Editing a minibinder against an M24 family metallopeptidase

The target is an M24 family metallopeptidase from Alphaproteobacteria, or possibly one domain of it: MPGLRRIQRGDLVNIDVSAERDGYYSDTGASFIVPPVMPDVHRLCEDGERAAWEGIRQVRTGQRFSDIGRAIGTFARKNGYSLIRDLASHGVRRSLHEYPEALATWNNPADKRVMREGMVFTIEPFLSLGAWQTVQGGDGWTLYAMPPKPVVQFEHTLVATRQGPVVLALRDGAFAGGGIA

The starting design is a minibinder of 70 residues: MSEEVKVKEITIEIQEDGKFVQIKYDSSDPDLDKKIDELEEFLEELREYAKDDRSDEFLEAMEAFLEALQ

Structure prediction before any mutation:
Amino acid sequence: MPGLRRIQRGDLVNIDVSAERDGYYSDTGASFIVPPVMPDVHRLCEDGERAAWEGIRQVRTGQRFSDIGRAIGTFARKNGYSLIRDLASHGVRRSLHEYPEALATWNNPADKRVMREGMVFTIEPFLSLGAWQTVQGGDGWTLYAMPPKPVVQFEHTLVATRQGPVVLALRDGAFAGGGIA
Amino acid sequence: MSEEVKVKEITIEIQEDGKFVQIKYDSSDPDLDKKIDELEEFLEELREYAKDDRSDEFLEAMEAFLEALQ
């Protein structure tokens, strides 16, 4: 069975869902440990979600996109994590987005772009115990973190407003955050 | 109808120490759109199983879910 046989105890599993509602497209994703795992891997997964939320809290009309990556980068540094820097630039574009440009989830002060009311974009930091890039395996199915360290990813799709972020959730549940409704 | 969510793609990545293997299911799969409520409940169950170190239940739920997508 080509797709399933590798999930076992000690793995990390990431599930990412792309969906559409009322003309808005969203990507939502989360990482899960398959217990048991070492305590640092367990903490990485919990902190991956926290890192995403540190970035999400910066979302507000009139702020710079780089505020997001600065917040995530500060969180990662403070807690001893690395961030993958080459995966976020390849996120899927949405047809309704006028600004579907790559958005760094690490500190990138050269990015001067400003969030405008109603802009829709993803925040999807890849937090790791030491990896900072990835390498394709060449078979179309395999990717390697470099150095080979655990990586987690939590992804949300946000709408920027004057009152802060609005999370485009599938529904209530594991992917939904404390968005501003 | 205006509140209907249409799932377009589900990607599952399995990782052992920085090696990722990716599996994709897209909107051409039958019944994908009907599973949105079940998907969110399933993901919440996985979160709870992982949190409580219930690895047997995690693996059983994941296997059942992947079989349903095939």
């Amino acid at each position: 069975m080509p797709g399933l046989r590798r999930i076992q105890r000690g793995d990390l599993v990431n599930i990412d869902v792309s969906a559409e509602r009322d003309g808005y497209y969203s990507d939502t994703g989360a990482s899960f440990i398959v217990p048991p795992v070492m305590p640092d891997v367990h903490r990485l997964c919990e902190d991956g979600e926290r890192a995403a939320w540190e970035g999400i809290r910066q979302v507000r009309t009139g702020q710079r996109f780089s505020d997001i990556g600065r917040a995530i980068g500060t969180f990662a540094r403070k807690n001893g994590y690395s961030l993958i820097r080459d995966l976020a630039s390849h996120g899927v574009r949405r047809s309704l987005h006028e600004y579907p440009e790559a958005l760094a989830t690490w500190n990138n002060p050269a990015d001067k772009r400003v969030m405008r009311e109603g802009m829709v974009f993803t925040i999807e930091p890849f937090l790791s115990l030491g990896a900072w890039q990835t390498v394709q395996g060449g078979d179309g199915w395999t990717l390697y973190a470099m150095p080979p360290k655990p990586v987690v990813q939590f992804e949300h799709t946000l709408v920027a407003t004057r009152q802060g972020p609005v999370v485009l959730a599938l529904r209530d549940g594991a992917f939904a955050g404390g968005g501003i409704a | 109808m205006s509140e209907e969510v249409k799932v377009k793609e589900i990607t599952i990545e399995i990782q052992e120490d920085g090696k990722f293997v990716q599996i994709k299911y897209d909107s051409s799969d039958p019944d994908l759109d009907k599973k949105i409520d079940e998907l969110e409940e399933f993901l919440e169950e996985l979160r709870e199983y992982a949190k409580d170190d219930r690895s047997d239940e995690f693996l059983e739920a994941m296997e059942a879910f992947l079989e349903a997508l095939q």

The binder's first strand pairs with the target's backbone from Leu12 to Glu20, and its second runs along target residues Trp141 to Ala145. Its two helices cover a hydrophobic patch that includes the target's Ile7, Ile15, Phe32 and Val34, bordered by salt bridges to the target's Arg9, Glu49 and Arg171. Every structure here is a computed model, and every binding outcome is a prediction drawn from such models.

Binder Glu3 sits in a loop near a like charge, the target's Asp22, so what does Glu3→Tyr do? Predicted binding is about the same. The tyrosine removes the charge clash and rests against target Arg21, but this loop position seems to matter little. The starting sequence remains the working design.

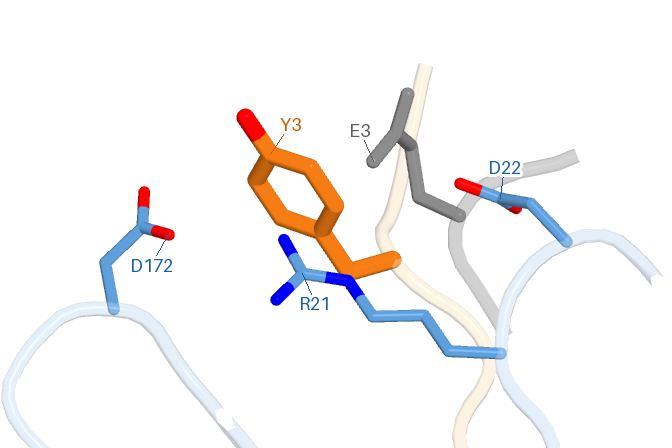
Glu3→Tyr, with the old side chain in gray, the new one in orange and target Arg21, Asp22 and Asp172 in blue. Only one of the repeated predictions is pictured each time, with dashes for its possible hydrogen bonds; the description keeps to bonds found in a majority of the models.

What about Glu4→Asn/Gly18→Ala, both in loops, where the glutamate grazes target Glu20 and Arg21 and the glycine shares a backbone hydrogen bond with target Ala145? The pair is predicted to be tolerated, without gain, and is not kept. Binder Ala18 retains that bond and touches target Pro148, while binder Gln22 loses its backbone bond to target Trp141, so small effects may cancel.

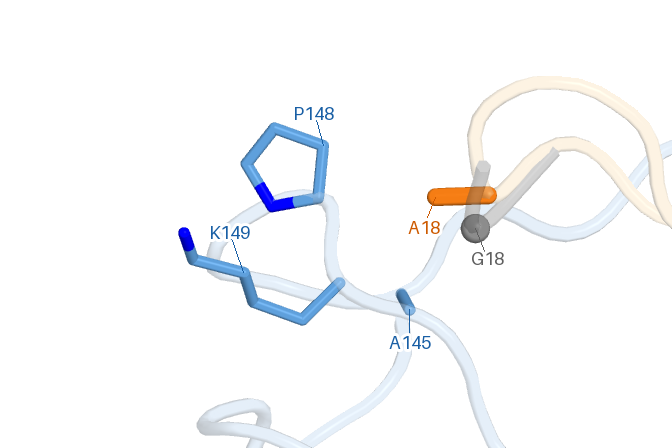
Gly18→Ala beside target Ala145, Pro148 and Lys149.

On the first strand, binder Gln15 pairs with and lies against target Leu12, and also hydrogen-bonds to the backbone of target Val151. On the first helix, Tyr49 just reaches target Pro35. How does Gln15→Val/Tyr49→Phe fare? Predicted affinity hardly moves, and the working design stands. Phenylalanine sits much as tyrosine did, and valine keeps the Leu12 contacts but loses the bond to Val151, which appears dispensable here.

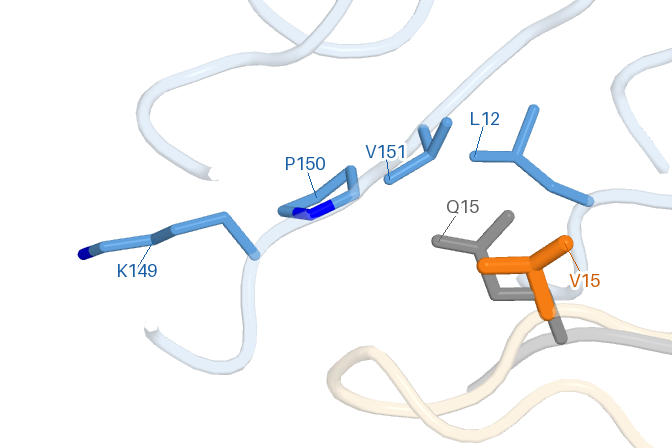
Gln15→Val with target Leu12, Pro150 and Val151.

In the same strand, binder Glu13 pairs with target Asn14 and binder Ile14 leans on target Ile7. What follows from Glu13→Leu/Ile14→Leu? The modelled interface is about as good as before, so neither edit is carried forward. The leucines add side-chain contact with target Asn14 and Val13, respectively, apparently too little to matter.

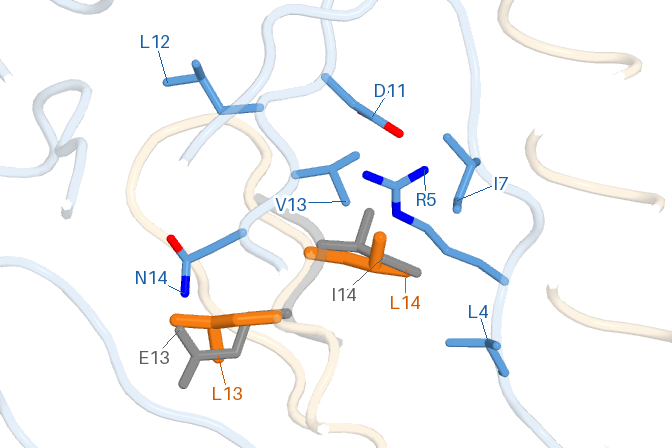
Glu13→Leu/Ile14→Leu among target residues including Ile7, Val13 and Asn14.

Binder Lys8, early in the first strand, pairs with target Ser18, lies over Ser18 and Ala19, and forms a salt bridge with target Glu20. What happens with Lys8→Leu? Predicted binding is far stronger, and this variant becomes the working design. Leucine gives up the salt bridge, keeps the other contacts and reaches target Tyr25, while binder Val5 meets target Leu170. A nonpolar side chain against the aromatic ring is probably worth more than a charge pair competing with water.

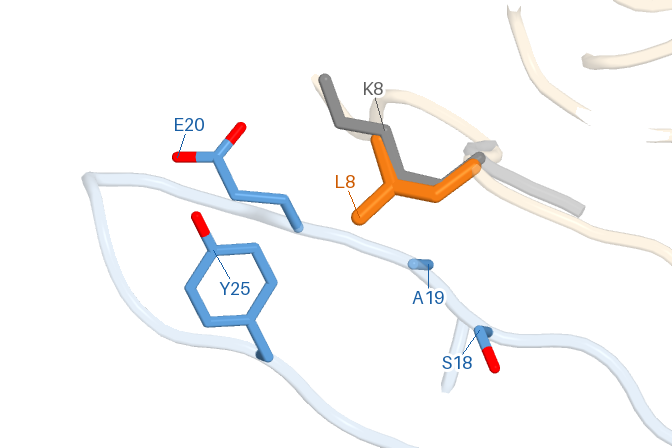
Lys8→Leu with target Ser18, Ala19, Glu20 and Tyr25.

Binder Val7 rests on target Val17, and Phe20, in the binder's second strand, pairs with target Leu143 and covers Leu143, Ala145 and Val151. Where does Val7→Asp/Phe20→Leu lead? Predicted binding is essentially unchanged, and the variant is set aside. The binder shifts: its Asp7 pairs with target Glu20 despite their like charges, its Leu20 meets target Ile7, and its Leu8 leaves target Ser18 and Ala19. New contacts may offset the lost ones.

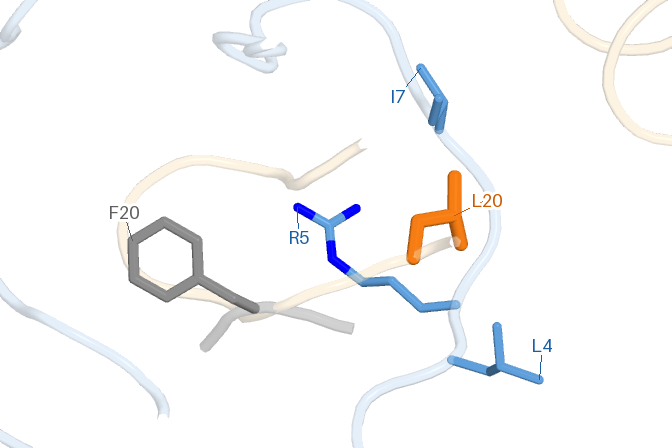
Phe20→Leu near target Leu4, Arg5 and Ile7, with the old binder laid onto the new pose.

Does Arg47→Lys matter, given that this arginine on the binder's first helix forms a salt bridge with target Glu49? The edit is predicted to be tolerated but brings no advantage, so arginine stays. Lysine preserves the bridge and touches target Phe32, suggesting that either positive side chain serves.

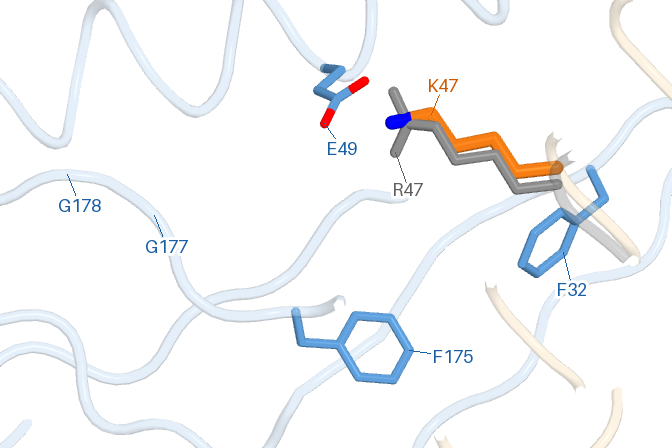
Arg47→Lys with target Phe32, Glu49 and Phe175.

With binder Ile14 against target Ile7, and the binder's loop residue Asp53 against target Pro35, what comes of Ile14→Arg/Asp53→Gln? Predicted affinity falls, and the pair is dropped. Arginine bonds to the backbone of target Arg6 and bridges to target Asp11, while glutamine finds no lasting partner. Leucine at position 14 keeps the Ile7 contact and is tolerated, so losing that contact may be the cost, though the loop edit could contribute.

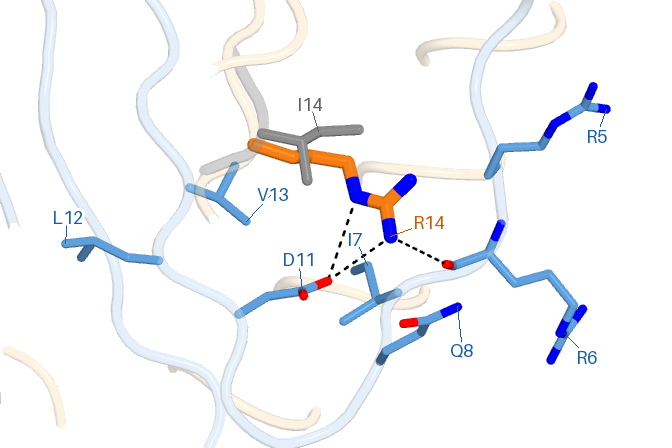
Ile14→Arg among target residues including Arg6, Ile7 and Asp11.

Binder Glu9 pairs with target Ser18, and Leu46, on the binder's first helix, sits against target Phe32. What is the effect of Glu9→Asp/Leu46→Glu? The modelled interface deteriorates sharply, and the working design is unchanged. Aspartate keeps the backbone bond, but the new glutamate bridges to target Arg9, the pose shifts, and binder Leu39 and Leu43 leave target Val17 and Ile15. A charge on the hydrophobic face is the likelier cause, although neither edit is tested alone.

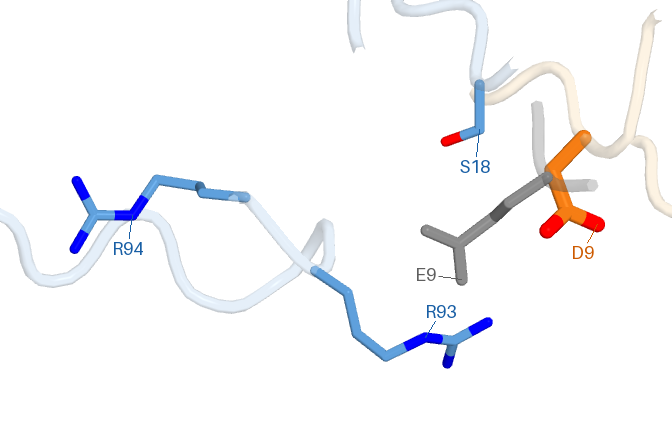
Glu9→Asp with target Ser18, Arg93 and Arg94.

In the binder's opening loop, Ser2 has no consistent partner and Glu4 only brushes target Glu20 and Arg21. What might Ser2→Gly/Glu4→Asp do? Predicted affinity stays level, and the edits are not adopted. The new residues are just as loosely engaged, which probably explains the indifference.

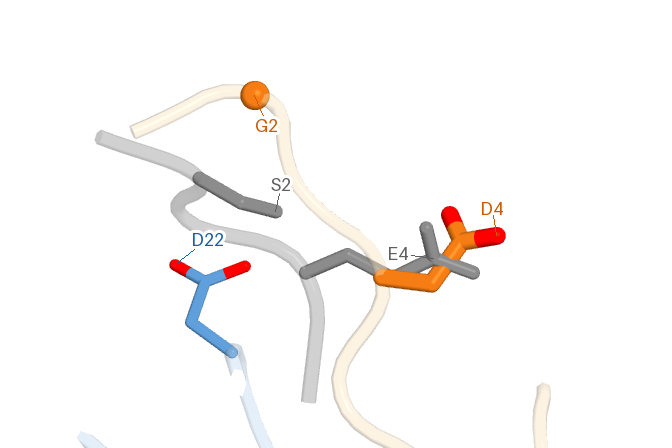
Ser2→Gly/Glu4→Asp near target Asp22.

Binder Gln15 now touches target Pro150 as well as Leu12, and still bonds to the backbone of target Val151. How about Gln15→Asp? It is predicted to be highly damaging, so glutamine remains. Aspartate holds only Leu12, and binder Leu8 loses its pairing with target Ser18. Valine also lacks the Val151 bond yet is tolerated in the earlier variant, so the trouble is more plausibly a negative charge among nonpolar neighbours.

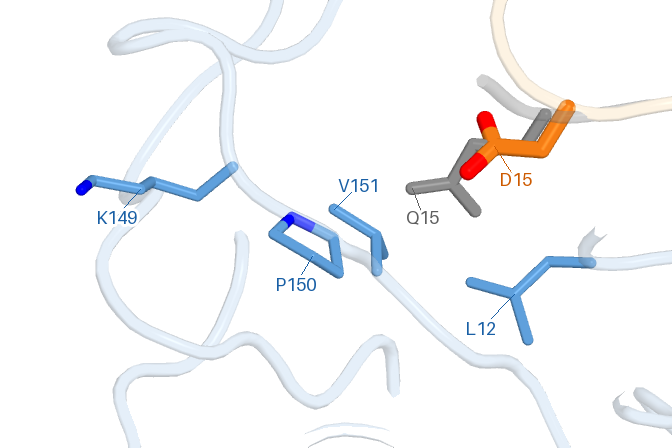
Gln15→Asp with target Leu12, Lys149, Pro150 and Val151.

Binder Glu4 skims target Glu20 and Arg21, and Ile12, in the binder's first strand, lightly touches target Val13, Asn14 and Ile15. What does Glu4→Arg/Ile12→Leu bring? Predicted binding is weaker, and neither edit is kept. Leucine settles on Val13 and arginine grazes target Arg21 and Asp22, but binder Val5 and Val7 lose their packing. The start of the strand may be loosened, and either edit could be responsible.

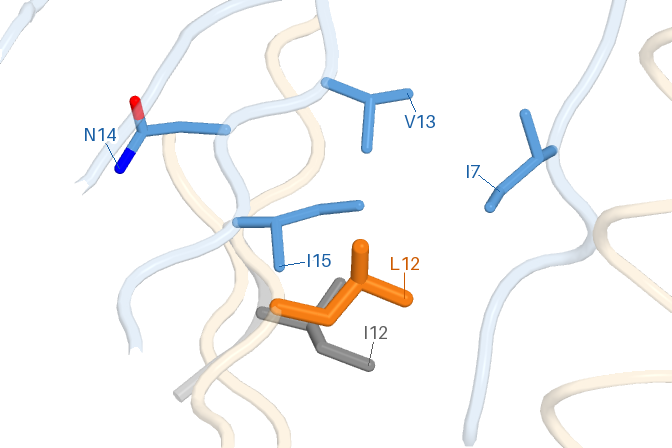
Ile12→Leu with target Ile7, Val13, Asn14 and Ile15.

Binder Phe20 spans target Leu143, Ala145 and Val151, while Glu40, on the binder's first helix, lies against target Arg171 and Ala174. How does Phe20→Ile/Glu40→Ser turn out? It is predicted to improve binding, and both edits join Leu8 in the working design. Isoleucine keeps the backbone bond and packing with Leu143 alone, and serine touches only Arg171. These reduced contacts do not explain the gain, and neither edit can be credited separately.

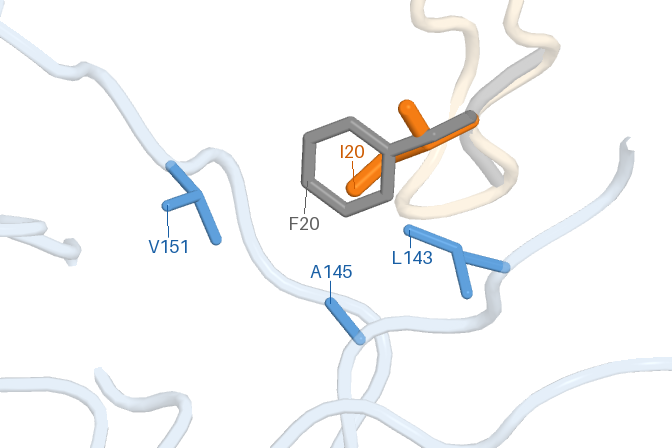
Phe20→Ile with target Leu143, Ala145 and Val151.

What of Glu13→Arg/Phe58→Tyr, where the glutamate pairs with target Asn14 and the phenylalanine, on the second helix, covers target Phe32 and Val34? The pair is predicted to impair binding and is left behind. Arginine adds a hydrogen bond to Asn14 and reaches target Phe126. Tyrosine keeps Phe32 and bonds to the backbone of target Ile33 but leaves Val34, and binder Arg47 loses its salt bridge. The hydroxyl may displace the helices, though the arginine cannot be excluded.

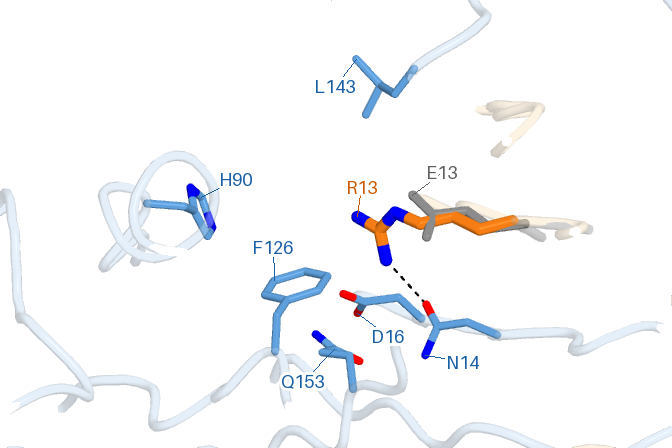
Glu13→Arg among target residues including Asn14, Asp16 and Phe126.

Binder Leu8 now lies across target Ser18 to Glu20 and Tyr25, and binder Phe58 still covers target Phe32 and Val34. What results from Leu8→Lys/Phe58→Tyr? Predicted affinity falls, so the working design stands. Lysine regains the Glu20 bridge but loses Tyr25. In a shifted pose, the new tyrosine again bonds to target Ile33 and moves onto target Cys45 and Glu46. Both edits plausibly contribute, given the earlier variants at these positions.

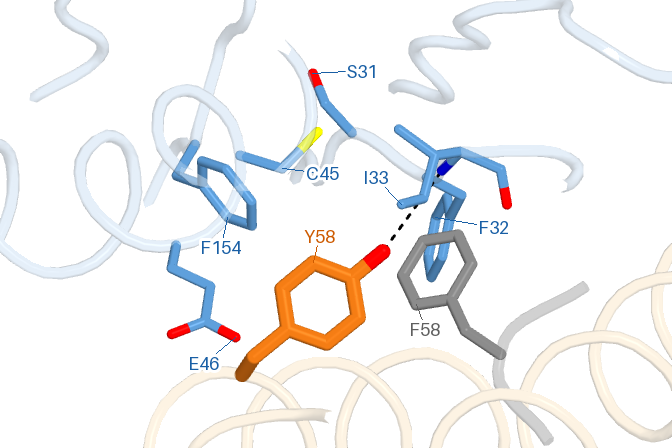
Phe58→Tyr near target Phe32, Ile33, Cys45 and Glu46, with the old binder laid onto the new pose.

The best design overall carries Lys8→Leu/Phe20→Ile/Glu40→Ser, with a confidently modelled interface and far stronger predicted binding than the start: MSEEVKVLEITIEIQEDGKIVQIKYDSSDPDLDKKIDELSEFLEELREYAKDDRSDEFLEAMEAFLEALQ

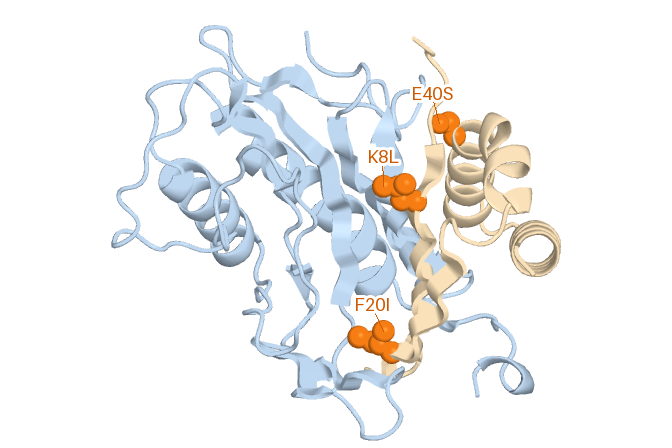
The final complex, with the target in pale blue, the binder in pale orange and the side chains that differ from the start as orange spheres.

What, then, does this target want? The predictions favor a binder whose strands pair with the target's backbone and whose helices lay nonpolar side chains, at positions 43, 46, 58, 59 and 62, over the patch around target Ile7 and Phe32. Their clearest preference is for leucine over lysine at binder position 8, beside target Tyr25. They also favor binder Ile20 and Ser40 as a pair, and accept isoleucine or leucine at 14, glutamine or valine at 15, and arginine or lysine at 47, facing target Glu49.

The predictions argue most directly against aspartate at binder position 15. With less certainty, because the edits come in pairs, they disfavor glutamate at 46, arginine at 14, tyrosine at 58, and arginine at 4 combined with leucine at 12. Across these models, a new salt bridge or hydrogen bond seldom makes up for lost nonpolar packing.